# Nanobody substitutions against a Priestia disulfide oxidoreductase

The target is a disulfide oxidoreductase from Priestia.

Target sequence: MSQKAVVNICVYGAEVICASCVNAPSSKDTFEWLKAALSRKYGQHCFDFIYVDINEQQSDREQTDMCKRILEEEFFYPLVTINGEIAGEGHIQLSHLHQKLQQLV

Starting nanobody, numbered sequentially along the chain: QWQLVESGGGLVQAGGSLRLSCTASGFTLRIYDRGWYRQTAGNEREWVAFIFADGGTQYADSVKGRFTISRDNAKNTVYLQMNSLKPEDTAVYYCATWDTSSDDMEVYWGQGTPVTVSS

All structures here are computer models, and the effects on binding are predicted from them rather than measured.

1. E106->Y in CDR3 appears highly beneficial to predicted binding. The glutamate has no steady partner, whereas the tyrosine rests against target N23, so the gain plausibly comes from giving an unused position a broad ring to lay on a target loop. Elsewhere, binder Q58 gains contact with target A36, binder M105 leaves target I92, and binder Y37 loses its hydrogen bond to the target D29 backbone. This mutant becomes the working design.

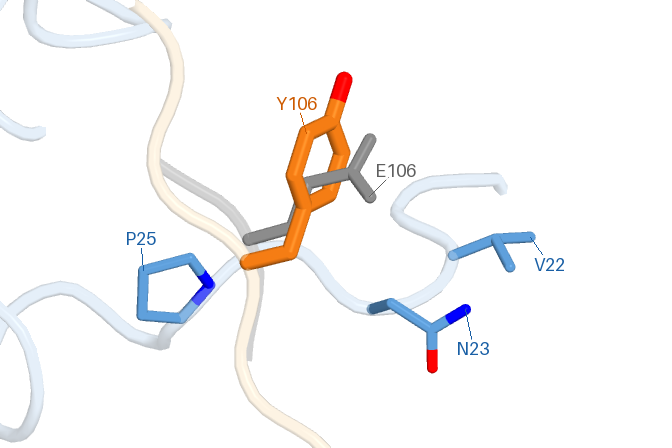
E106->Y near target V22, N23 and P25, with the old side chain gray, the new one orange and target residues blue. In every panel, a dashed line is a polar contact in that particular model; the discussion ignores those that don't recur across predictions.

2. The binder with D54->Y, D103->I and M105->L is predicted to bind far less avidly than the working design, which is retained. No reliable pose emerges. The aspartates supply a salt bridge to target R40 and a hydrogen bond to target S95, while the methionine lies against target W33 and L94. Removing the polar interactions may matter, but the three effects cannot be separated.

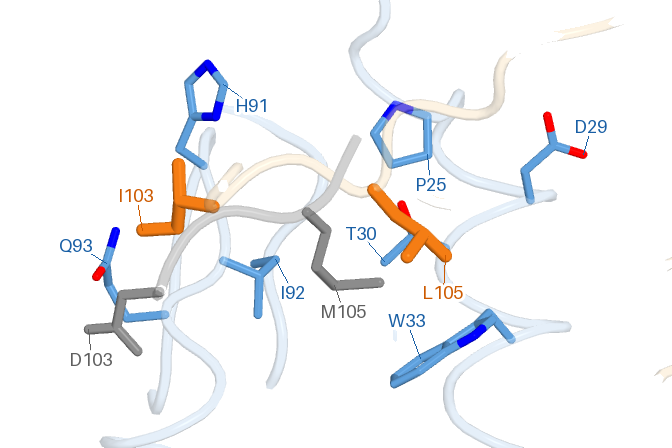
M105->L and D103->I laid onto the earlier design's pose, near target W33, I92 and Q93.

3. Introducing D104->I into CDR3 sharply lowers predicted affinity, and the substitution is set aside. The aspartate only grazes target H91, yet the mutant cannot be placed on the target with confidence. So faint a contact does not explain the result.

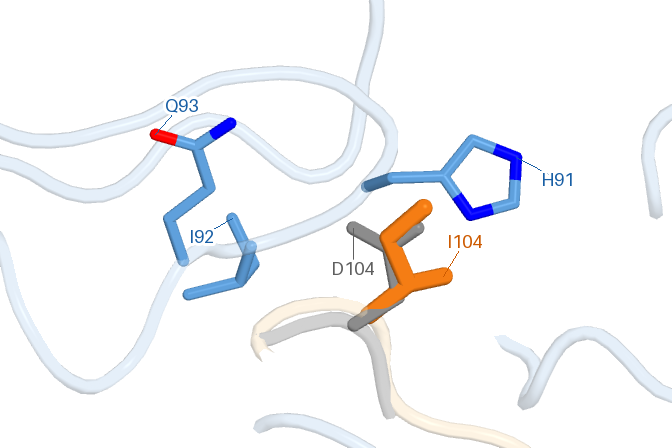
D104->I beside target H91, I92 and Q93.

4. Mutant Q58->A shows enhanced target binding in the prediction. This CDR2 glutamine lies against target helix residues A36 and R40, while alanine just brushes A36. Binder M105 also regains target I92. The glutamine's contacts seem dispensable, and a smaller side chain may let the binder settle more comfortably. A58 joins the working design.

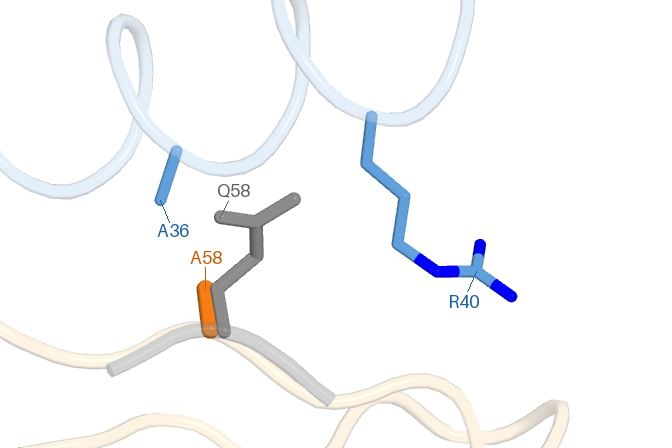
Q58->A beside target A36 and R40.

5. With A58->W, W98->K and M105->Q, the binder is expected to bind much less avidly, and none is kept. In the working design, W98 covers target P25, D29 and W33, and M105 reaches target P25, W33, I92 and L94. The mutant has no dependable pose. Polar replacements probably suit this largely nonpolar patch poorly, though added bulk at binder position 58 could also contribute.

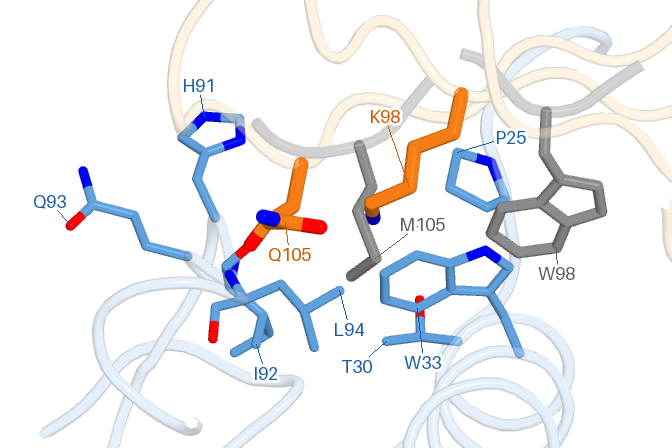
M105->Q and W98->K among target residues including P25, W33, I92 and L94.

6. Y106->L appears detrimental to predicted binding, so tyrosine stays. Leucine still meets target N23, and binder V107 gains a backbone hydrogen bond to that residue, but binder D103 loses a hydrogen bond to target S95. The flat ring may support the arrangement of CDR3 better than a branched side chain does.

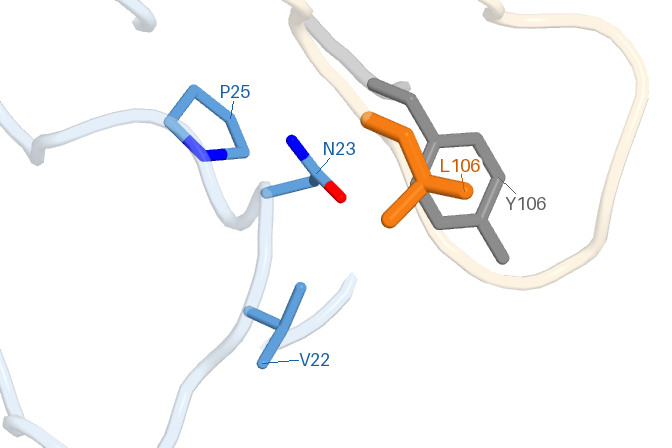
Y106->L near target V22, N23 and P25.

7. The binder with Y106->S should, by prediction, bind far less avidly than the working design, and it is dropped. Serine only skims target N23 and P25, and the hydrogen bond from binder D103 to target S95 again disappears. The order of tyrosine, leucine and serine suggests that this position needs enough surface to cover target N23.

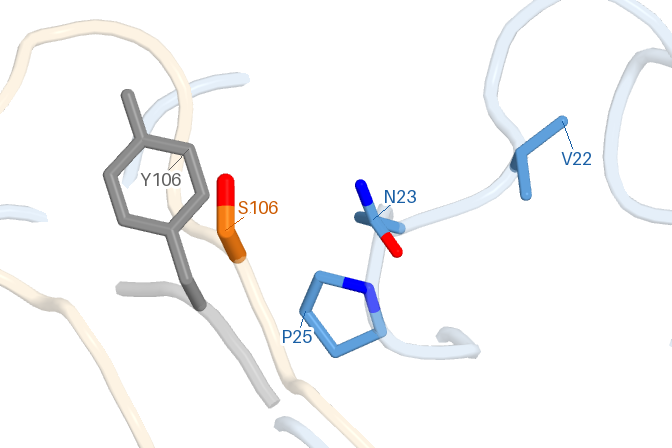
Y106->S near target V22, N23 and P25.

8. Introducing W98->F into CDR3 greatly lowers computed affinity. Tryptophan spans target P25, D29 and W33, whereas the phenylalanine mutant finds no convincing placement. Aromatic character alone seems insufficient, and the larger indole may be needed to fill the space between these residues. W98 is retained.

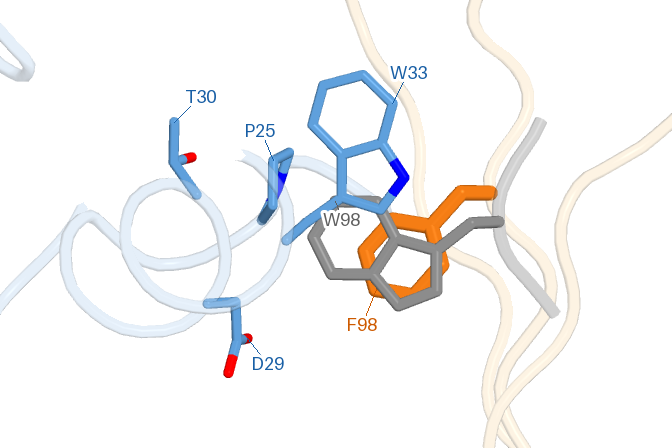
W98->F with target P25, D29, T30 and W33.

9. Mutant D103->S has diminished predicted binding and is not carried forward. The CDR3 aspartate sits against target Q93 and hydrogen-bonds to target S95, including its backbone, while its own backbone pairs with that of target L94. Serine makes only glancing contact with target H91 and Q93, and binder W47, M105 and W109 lose their respective contacts with target E32, L94 and D29. The carboxylate probably anchors the loop in a way that a short hydroxyl side chain cannot.

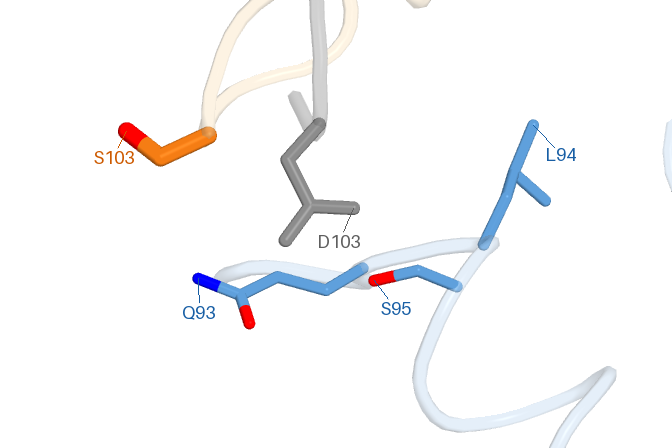
D103->S beside target Q93, L94 and S95.

10. With V107->A in CDR3, the binder may well bind far less avidly, according to the model. Alanine still touches target P25, but valine's backbone hydrogen bond with target N23 is gone. Binder T100 also parts from target L94, and binder M105 from target P25. A new salt bridge between binder E44 and target K28 does not compensate. Valine, which may hold the loop in shape, stays.

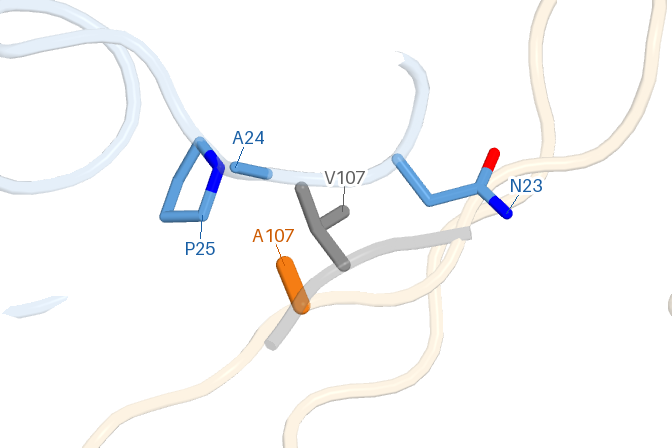
V107->A beside target N23, A24 and P25.

11. D33->L in CDR1 appears strongly detrimental to modelled binding and is discarded. The binder's aspartate accepts a hydrogen bond from target W33, which leucine's side chain cannot do, and the mutant's pose is uncertain. The target tryptophan seems to need a polar partner for its ring NH as well as nonpolar cover.

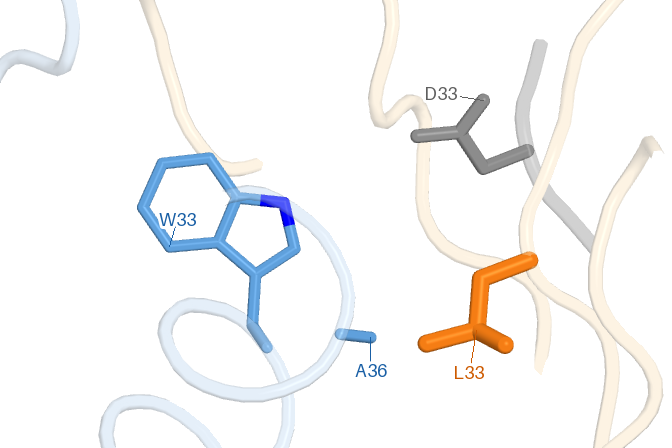
Binder D33->L near target W33 and A36.

12. The binder with V107->S is predicted to bind much less avidly than the working design, which keeps valine. Like alanine, serine preserves contact with target P25 but loses the backbone hydrogen bond to target N23. Binder Y106 and Y108 also leave that asparagine, and binder M105 leaves the proline. Although binder Y37 and F50 gain contacts with target D29 and E32, respectively, both small replacements suggest that valine braces this stretch of CDR3.

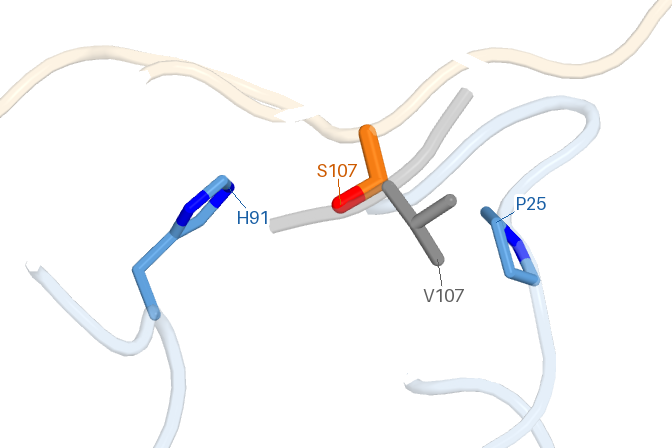
V107->S near target P25 and H91, with the old binder laid onto the new pose.

13. Introducing D104->I into the current working design raises its predicted affinity, and I104 is carried forward. Aspartate hardly reaches target H91 and I92, while isoleucine lies against target H91 and Q93, and binder D103 adds contact with target S95. Fuller coverage of this loop may account for the gain. The same substitution fares far worse in mutant 3, whose background differs only by having Q58, and the contacts do not explain that reversal.

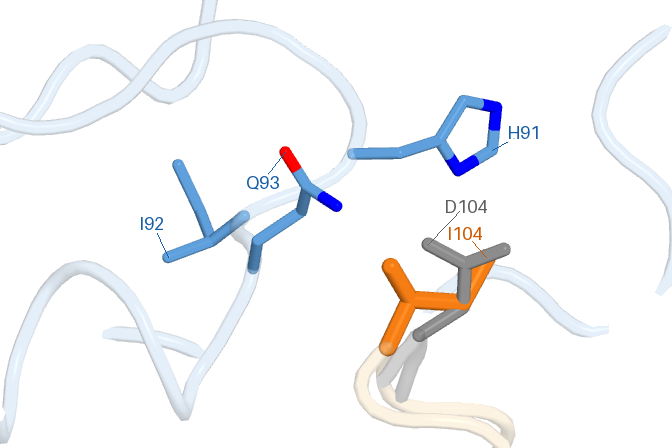
D104->I with target H91, I92 and Q93.

14. Mutant Y106->L, now made alongside I104, again shows diminished predicted binding. Leucine keeps contact with target N23, and binder V107 gains a backbone hydrogen bond there. However, binder D103 loses its backbone pairing with target L94 and its packing against S95, and binder I104 leaves target Q93. Position 106 again seems to influence how its neighbours sit, and tyrosine remains.

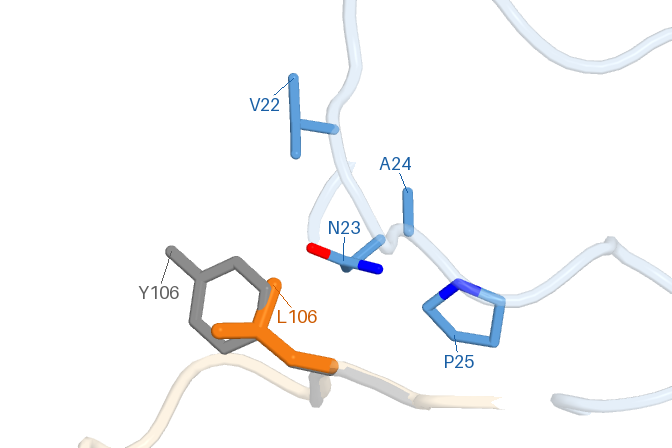
Y106->L with target V22, N23, A24 and P25.

15. With D54->T, G56->A and A58->N in CDR2, the binder is expected to bind far less avidly, and all three are dropped. Threonine cannot reproduce the aspartate's salt bridge to target R40, and the other substitutions enlarge residues that lightly touch target R40 and A36. Lost charge or crowding could be responsible, but no trustworthy pose is available to distinguish them.

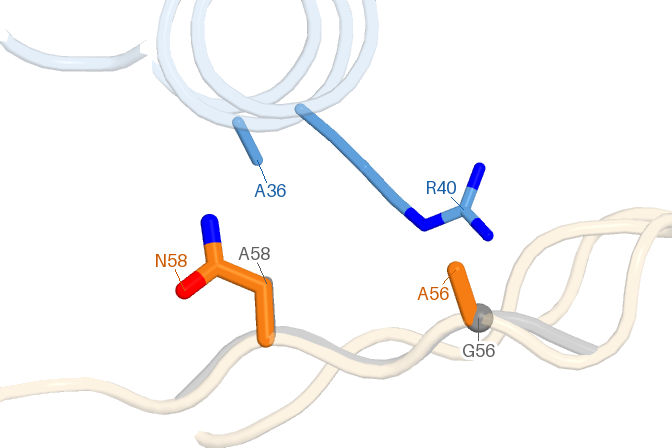
A58->N and G56->A laid onto the earlier design's pose, near target A36 and R40.

16. F52->E in CDR2 appears severely detrimental to predicted binding and is not adopted. Phenylalanine lies across target A36, A37 and R40, and the mutant has no well-defined binding position. Although glutamate could in principle pair with the arginine, a charge beside the two alanines is probably a poor exchange for nonpolar contact.

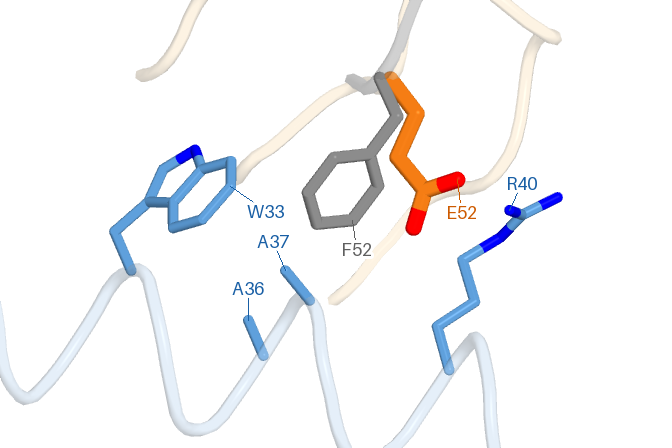
F52->E laid onto the earlier design's pose, near target W33, A36, A37 and R40.

17. The binder with F50->G, V107->I and Y108->N is computed to bind far less avidly than the working design, which stays unchanged. Glycine removes the CDR2 ring that covers target W33 and A36, while the two CDR3 substitutions alter residues that meet target N23 and P25. The mutant cannot be positioned reliably. Losing the ring is a plausible cause, but no substitution is isolated here.

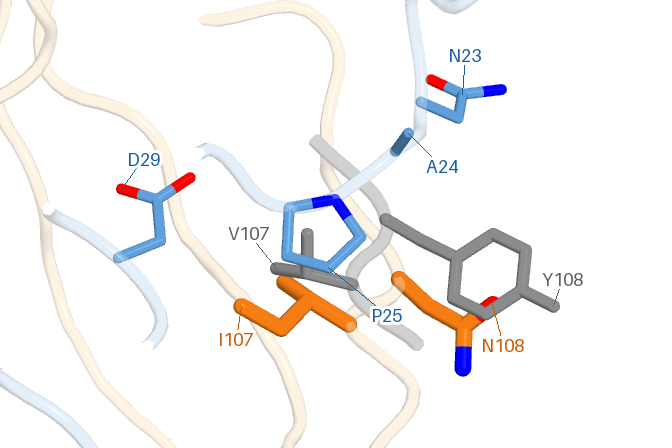
V107->I and Y108->N near target N23, A24, P25 and D29.

18. Introducing L29->N, F52->L and I104->Y raises predicted affinity, and all three enter the working design. Position 29 in CDR1 has no steady target contact before or after. Binder L52 keeps target R40 but gives up A36 and A37, while binder Y104 adds target I92 to H91 and Q93. Binder D33 and D103 gain hydrogen bonds to target W33 and Q93, respectively, binder D54 gains packing against target R40, and binder W47 leaves target A36. The tyrosine's wider coverage may help, but the gain belongs to the combination.

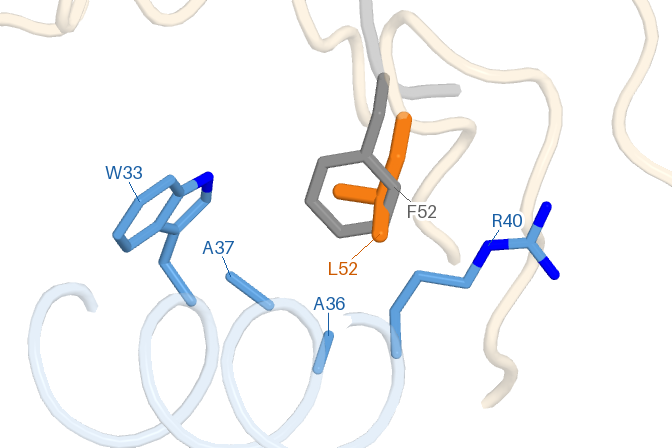
F52->L beside target W33, A36, A37 and R40.

19. Mutant F50->K has greatly diminished predicted binding and is rejected. Phenylalanine covers target E32, W33 and A36, whereas lysine forms a salt bridge with target D29 in a shifted pose. Binder R45 loses its own bridge to that aspartate, binder D33 its hydrogen bond to target W33, and binder W47 its contact with target E32. New interactions, including a hydrogen bond from binder W98 to target D29, apparently cannot make up for these losses.

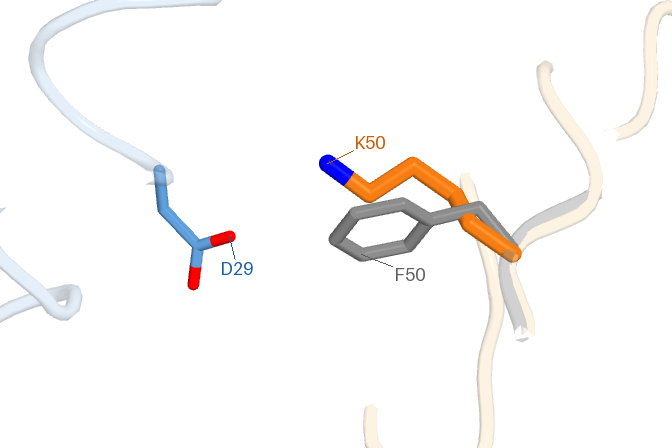
F50->K near target D29, with the old binder laid onto the new pose.

The best design overall is mutant 18, which is predicted to bind far better than the starting nanobody and has a confidently modelled interface. Relative to the start, it carries L29->N, F52->L, Q58->A, D104->Y and E106->Y.

Final sequence: QWQLVESGGGLVQAGGSLRLSCTASGFTNRIYDRGWYRQTAGNEREWVAFILADGGTAYADSVKGRFTISRDNAKNTVYLQMNSLKPEDTAVYYCATWDTSSDYMYVYWGQGTPVTVSS

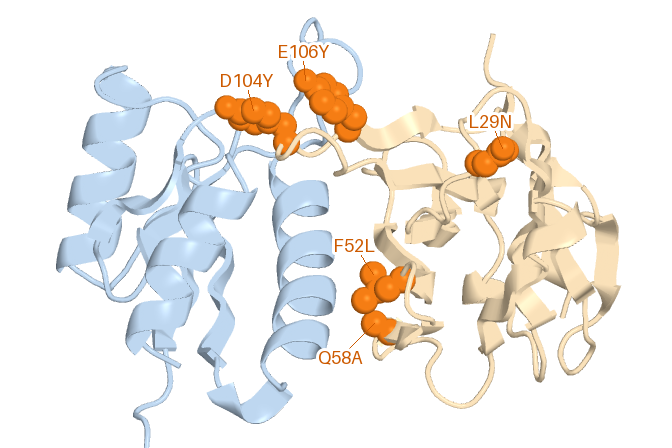
The whole final complex, with the target pale blue, the binder pale orange and side chains that differ from the start as orange spheres.

The predictions favor a binder that surrounds target W33 and its neighbours with large nonpolar side chains, namely F50, W98 and M105. Around this core they favor aspartate at binder position 33 to hydrogen-bond with target W33, and at 103 to hold target Q93 through S95. The best design also keeps salt bridges from binder R45 to target D29 and from binder D54 to target R40, although neither residue is substituted alone.

Along the target's loops, the predictions favor tyrosine at binder position 106 and valine at 107, facing target N23 and P25. Isoleucine or tyrosine at binder position 104 can cover target H91 and Q93, though isoleucine's benefit depends on the background and tyrosine appears only in combination. Facing the target helix, they favor a small alanine at binder position 58 and a nonpolar phenylalanine or leucine at 52.

The binder changes they disfavor are lysine at 50, glutamate at 52, removal of the carboxylate at 33 or 103, and smaller side chains at 98, 106 or 107. In these models, a new salt bridge does not rescue a mutant that gives up established packing and hydrogen bonds.